Substitutions in a minibinder against a Variovorax nuclear transport factor 2 family protein

Target sequence: MEQQTSDMACSRDAYEGVFALVDVYFQSIYTGNAEALRSTFDPKCRLFADVDGSRYEKSVDEYVQGVANRKSPRGLGEPFRMQAIGVEVLGAIALVRTRQLMLGFDYRDYLTLVRRDGQWLIASKTFVNVASAESSASPAR

Starting minibinder, 64 residues: EEYIKKIYISEYNVWILFEDGMVASIPKESLTEEFQEYLKYLAENGDYKIPKEKMLKLIKENLK

The predicted pose of the binder on its target:
Amino acid sequence: MEQQTSDMACSRDAYEGVFALVDVYFQSIYTGNAEALRSTFDPKCRLFADVDGSRYEKSVDEYVQGVANRKSPRGLGEPFRMQAIGVEVLGAIALVRTRQLMLGFDYRDYLTLVRRDGQWLIASKTFVNVASAESSASPAR
Amino acid sequence: EEYIKKIYISEYNVWILFEDGMVASIPKESLTEEFQEYLKYLAENGDYKIPKEKMLKLIKENLK
Repeated sequence: MEQQTSDMACSRDAYEGVFALVDVYFQSIYTGNAEALRSTFDPKCRLFADVDGSRYEKSVDEYVQGVANRKSPRGLGEPFRMQAIGVEVLGAIALVRTRQLMLGFDYRDYLTLVRRDGQWLIASKTFVNVASAESSASPAR
Repeated sequence: EEYIKKIYISEYNVWILFEDGMVASIPKESLTEEFQEYLKYLAENGDYKIPKEKMLKLIKENLK
């Protein structure tokens, strides 16, 4: 009859932290802010994609360097078109699916998040450019 | 009936958490300014007595 409150209360606080992290992630990609983007990742995070049947794998450093080395969506005058399309939070872990319409691409990300020392961080990122978009073989994120 | 649990408004996005755990994320510039002010009012006042399906419909109706 009586409801346990401990796990549900933690989950609500966790959602706010996850949203804040994802906001920084989107904003840093949109503006091309490599330092802010780096701060959203666990330094040991690996990024994976399958690019035309070839395995893609990069470190955080390699990824954020790529972001710094190309014009940002905001710098090109693009509207902000980034959003979460699915969010699951369970204690100190989370799964976030995103959609990012940018630079002529329609990106879908699967992000796994962990909470460490009160801070949410991206522990892994896998992604794809949806086949209907005109794209290069290399994701420019 | 599922209701809004909380609304979070950031620089570029509005996040809406519903009681069933569904999350809606909407770019602010995709919404009319009037609707953005309405969502801000709801968030500031904690007025979450709007059913999920009504809110989803309002979002759809208030896209630019």

The site on this nuclear transport factor 2 family protein combined a helical surface (including Tyr15, Phe19, Asp23, Gln27 and Tyr30), a loop (Phe80, Arg81) and strand residues (Met82, Gln83, Ala84, Val87). The binder met it with three strands and nearby loops. All structures and binding effects here were computed, not measured. Each trial made substitutions in the baseline, the best binder up to that point.

Trial 1 combined L17F, S25T and E29L, and the predicted effect on binding was a large reduction. In the baseline, binder Leu17 rested on target Tyr15, binder Ser25 hydrogen-bonded to target Gln83 and Ala84, and binder Glu29 formed a salt bridge with target Arg81. Leucine cannot form that bridge, but the variant had no reliable placement, leaving the cause open.

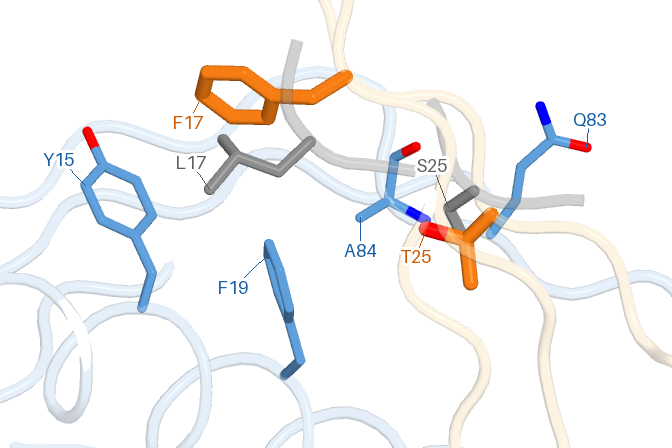
S25T and L17F near target Tyr15, Phe19, Gln83 and Ala84, with old side chains gray, new ones orange and target residues blue. Dashes in these pictures mark polar contacts in a single prediction; the discussion ignores those that don't recur across predictions.

For K6Y in trial 2, we'd expect weaker binding than the baseline's. Lys6, on the binder's first strand, had only grazed target Glu16, whereas tyrosine lay against target Arg12 and Glu16. The added contact did not explain the decline.

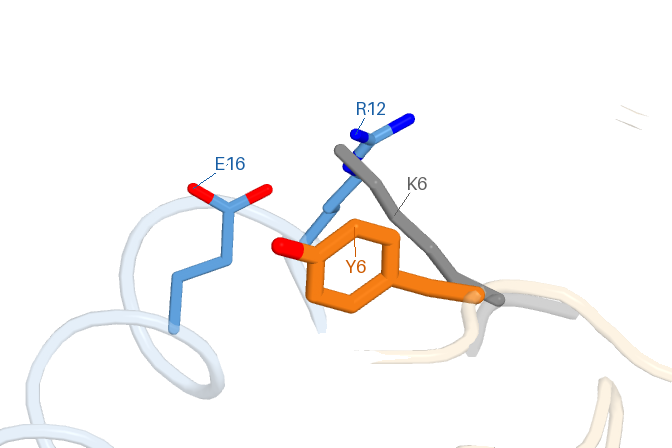
K6Y beside target Arg12 and Glu16.

Trial 3 set L17I against the baseline, with a large predicted advantage to the baseline. This second-strand position touched target Tyr15 either way, although binder Glu11 lost its hydrogen bond to target Gln27. Isoleucine branches closer to the backbone and may have fitted less well.

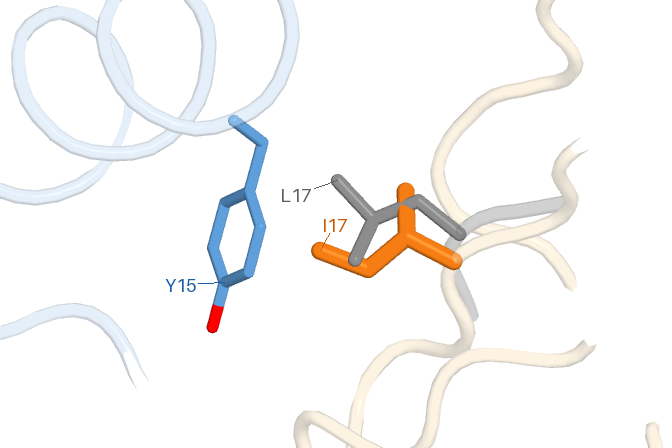
L17I beside target Tyr15.

Checked in silico, Y12M, V23L and S25F in trial 4 looked like a major downgrade. The binder's Tyr12 loop had covered target Gln27, Tyr30 and Phe80, but methionine only brushed Gln27. Binder Leu23 left target Tyr15, Phe19 and Val87, binder Phe25 lacked serine's hydrogen bonds, and the whole binder shifted.

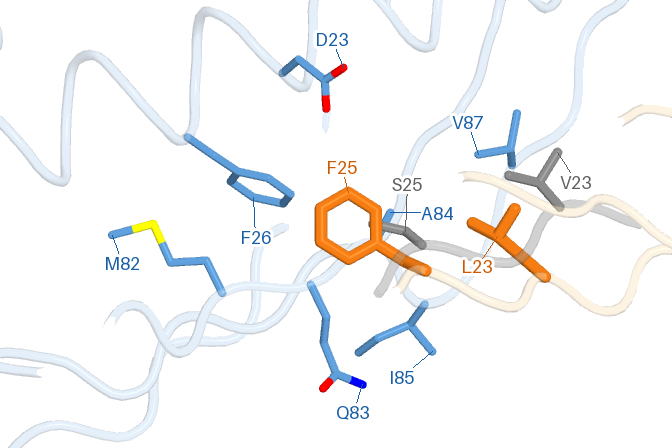
S25F and V23L among target Asp23, Phe26, Met82 to Ile85, and Val87.

Trial 5 introduced K5D, Y8F and W15M, which sharply reduced predicted binding. Binder Lys5 had no stable contact, while binder Tyr8 had rested on target Glu16 and Phe19. Binder Trp15 had covered target Phe19, Val22, Asp23 and Ala84 and hydrogen-bonded to Asp23. Methionine lacks that broad ring and its NH, a plausible cost, but no dependable pose emerged.

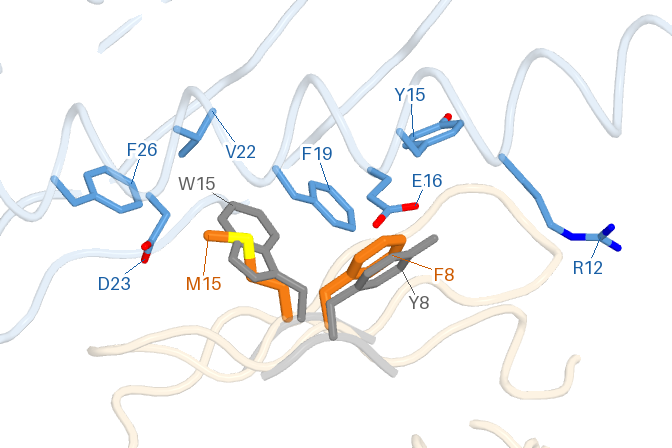
W15M and Y8F near target Glu16, Phe19, Val22 and Asp23.

For S10Y, W15I and P27W in trial 6, we'd expect far weaker binding. Binder Ser10 and Trp15 had both hydrogen-bonded to target Asp23, and binder Pro27 had sat against target Phe80, Arg81 and Gln83. Lost bonding or crowding could have mattered, but the variant could not be placed with confidence.

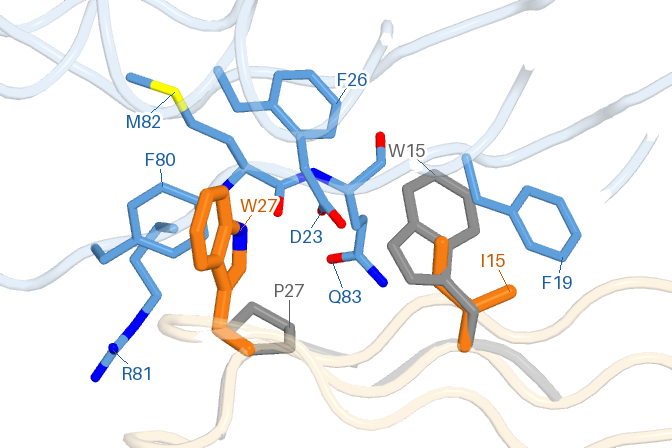
P27W and W15I laid onto the earlier design's pose, near target Phe19, Asp23 and Phe80 to Gln83.

In trial 7, W15F, L17Y and P27V versus the baseline gave the baseline a wide predicted lead. Binder Phe15 kept target Phe19 and Val22 but could not donate tryptophan's hydrogen bond. Binder Tyr17 gained one to target Tyr15, while binder Val27 scarcely reached target Phe80. The losses apparently outweighed the gain.

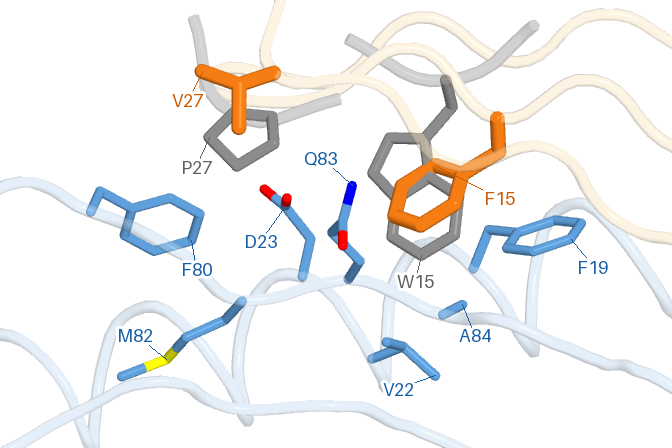
W15F and P27V near target Phe19, Val22, Asp23 and Phe80.

Trial 8 tested N13D, which looked like a severe downgrade in silico. Asn13, on the binder's second strand, had hydrogen-bonded to the backbone of target Met82. Aspartate replaces the amide's donor group with a negative charge, probably a poor match there, though no trustworthy pose was available to confirm it.

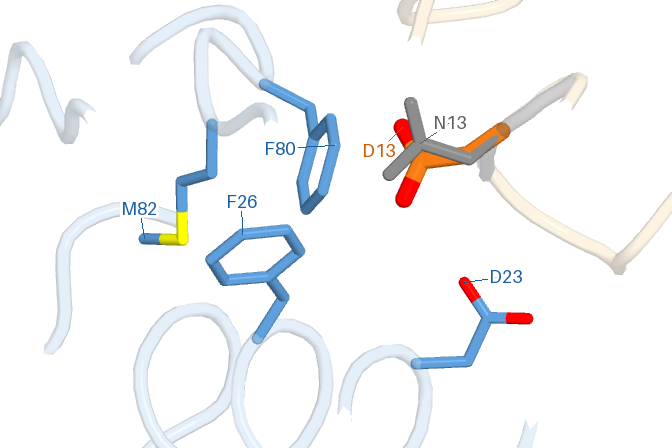
N13D laid onto the earlier design's pose, near target Asp23, Phe26, Phe80 and Met82.

The predicted effect of L17V in trial 9 was a large reduction. Valine touched target Phe19 as well as Tyr15, but binder Tyr12 left target Tyr30 and Phe80 for Asp23. As with isoleucine, branching near the backbone may have disturbed how the binder sat.

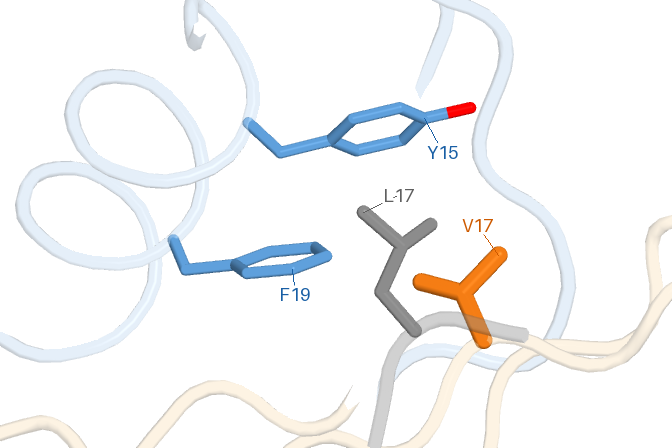
L17V beside target Tyr15 and Phe19.

For P27I in trial 10, we'd expect stronger binding. On the binder's third strand, isoleucine kept proline's contacts with target Phe80, Arg81 and Gln83 and also reached Met82. Its longer hydrophobic side chain probably filled this spot better, even though binder Glu11 lost its hydrogen bond to target Gln27. P27I was carried into the baseline.

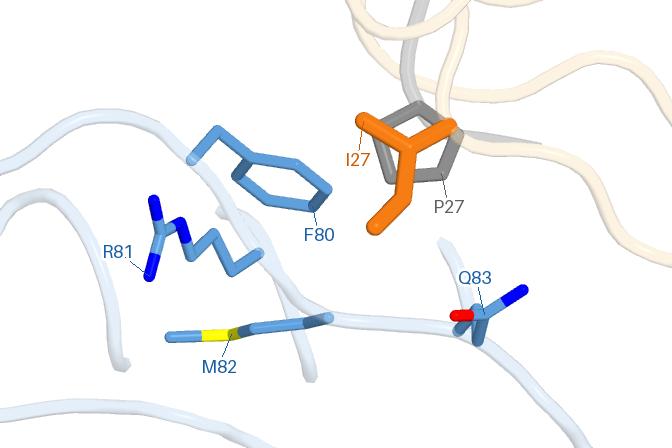
P27I beside target Phe80, Arg81, Met82 and Gln83.

Trial 11 compared Y12F with the baseline, and the prediction was about a tie. Phenylalanine covered the same target residues, Gln27, Tyr30 and Phe80, suggesting that the ring mattered more than the hydroxyl. The baseline kept tyrosine.

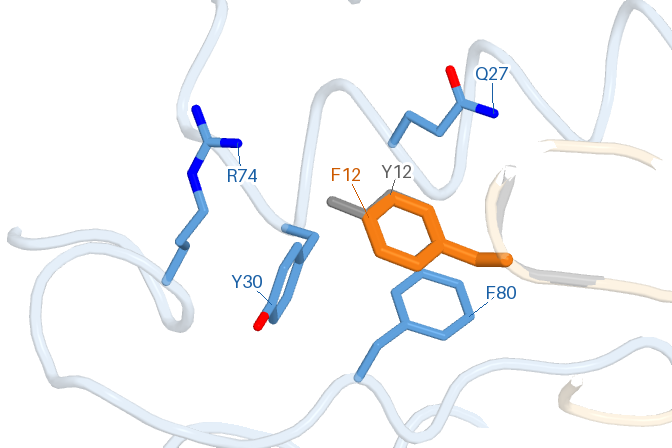
Y12F among target Gln27, Tyr30, Arg74 and Phe80.

Checked alone in trial 12, L17F looked like a large computed downgrade. The ring still touched target Tyr15, so contacts offered no explanation. With larger, smaller and equal-sized replacements all faring badly, leucine's particular shape seemed important.

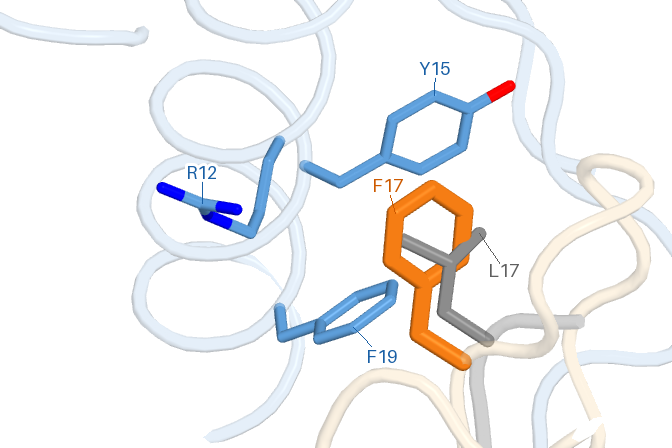
L17F near target Arg12, Tyr15 and Phe19.

Trial 13 isolated V23L, whose predicted effect was a steep reduction. The longer third-strand side chain kept target Phe19 but traded Tyr15 and Val87 for Ala84, Ile85 and Gly86. Binder Trp15 also lost its hydrogen bond to target Asp23, suggesting that the extra bulk upset neighboring interactions.

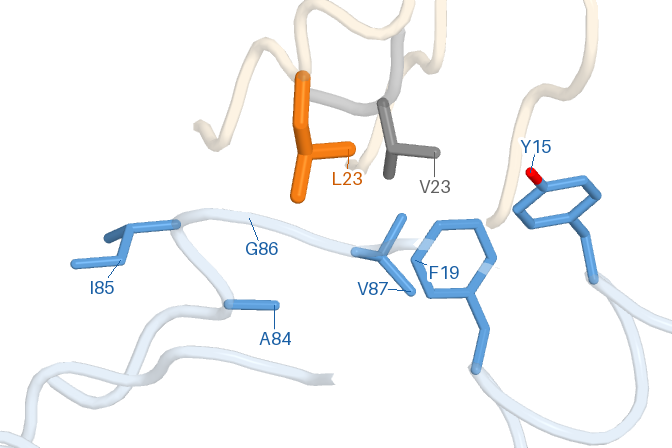
V23L among target Tyr15, Phe19 and Ala84 to Val87.

For K6Y, Y12G and S25N in trial 14, we'd expect much weaker binding. Binder position 6 moved from target Arg12 to Tyr15, Glu16 and Phe19, glycine gave up the ring's contacts, and binder Asn25 touched target Gln83 without serine's hydrogen bonds. The binder shifted, its Ser10 and Trp15 no longer bonding to target Asp23, nor its Asn13 to target Met82.

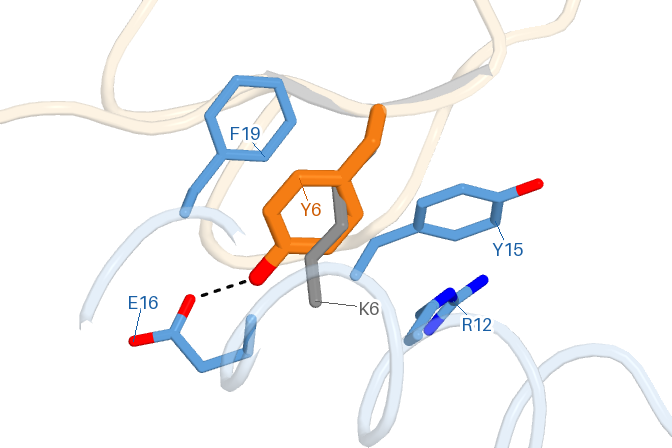
K6Y near target Arg12, Tyr15, Glu16 and Phe19, with the old binder laid onto the new pose.

In trial 15, K6D, E11L and Y12Q versus the baseline came out heavily in the baseline's favor for predicted binding. Binder Asp6 gained a salt bridge with target Arg12, and binder Leu11 lost glutamate's faint contact with target Gln27. Binder Gln12 hydrogen-bonded to that residue and kept target Phe80, but not Tyr30. New polar contacts perhaps could not replace the ring.

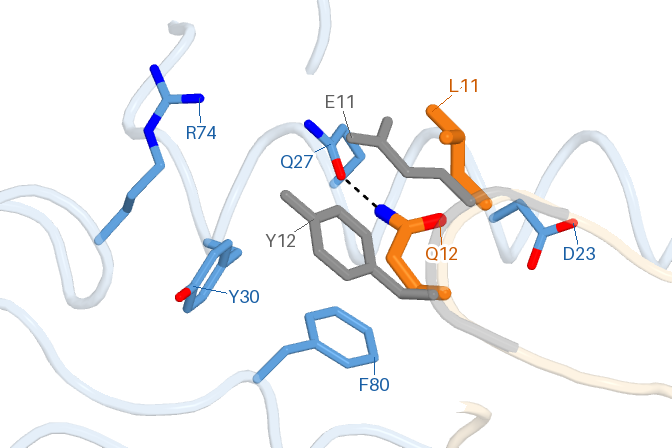
Y12Q and E11L near target Gln27, Tyr30 and Phe80.

Trial 16 tried E11D, Y12M and I27T, which looked like a big downgrade in silico. Binder Asp11 made no lasting contact, binder Met12 and Thr27 each retained only target Phe80, and binder Asn13 lost its bond to target Met82. Thinner packing around the target's loop was a likely contributor.

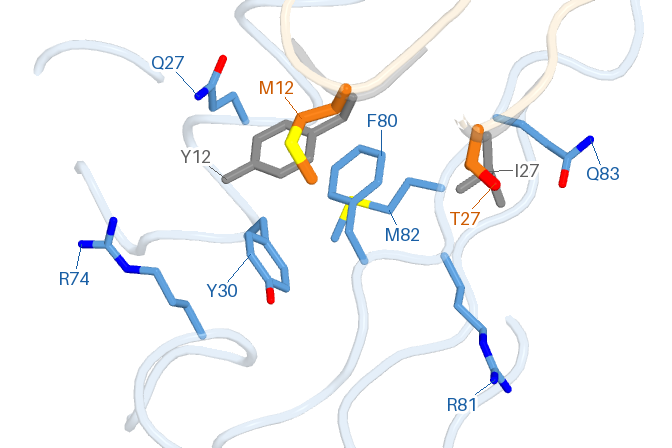
I27T and Y12M near target Gln27, Tyr30 and Phe80 to Gln83.

Trial 17 combined G21E, S25N and S30D, and the predicted effect was an improvement. Binder Gly21 had hardly touched target Tyr15, whereas glutamate lay against it and formed a hydrogen bond. Binder Asn25 preserved serine's bonds to target Gln83 and Ala84 and added packing on Gln83. Binder Asp30 formed a salt bridge with target Arg81, where serine had no consistent contact. All three were kept, though their individual contributions were unresolved.

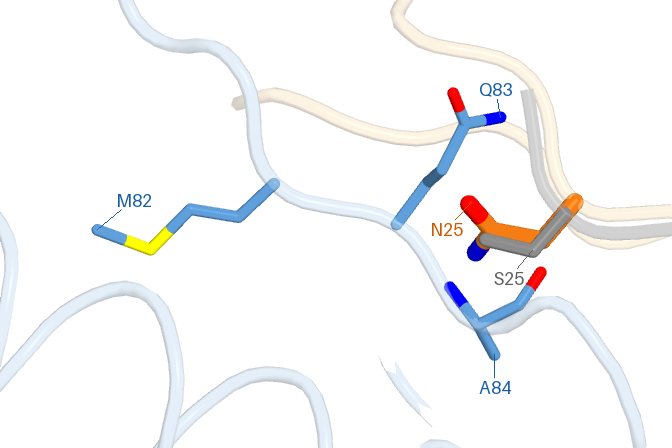
S25N beside target Met82, Gln83 and Ala84.

The best design overall carried G21E, S25N, P27I and S30D. It had a confidently modelled interface and was predicted to bind far better than the start.

Final sequence: EEYIKKIYISEYNVWILFEDEMVANIIKEDLTEEFQEYLKYLAENGDYKIPKEKMLKLIKENLK

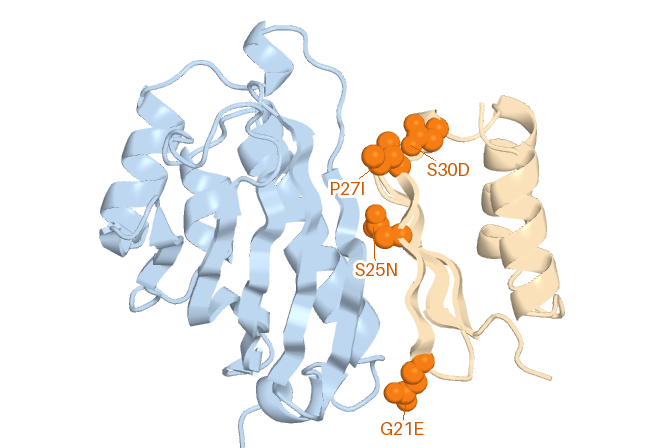
The final complex, with the target pale blue, the binder pale orange and side chains that differ from the start as orange spheres.

Against the target's helical surface, the predictions favored closely fitted hydrophobic side chains: binder Leu17 on target Tyr15, binder Val23 against target Tyr15, Phe19 and Val87, and an aromatic ring at binder position 12 across target Gln27, Tyr30 and Phe80. Binder Tyr8 and Trp15 also covered target Phe19, with the tryptophan and binder Ser10 hydrogen-bonding to target Asp23, although those three positions were only changed in combinations.

Along the target's loop and strand, the predictions favored binder Asn13 bonding to the target's Met82 backbone, isoleucine at binder position 27, and serine or asparagine at 25 keeping the hydrogen bonds to target Gln83 and Ala84. Acidic binder residues at 21 and 30, facing target Tyr15 and Arg81, were favored as part of a set. The predictions argued against reshaping binder Leu17, enlarging Val23, putting aspartate at 13 or tyrosine at 6, and probably against giving up the rings at 12 and 15.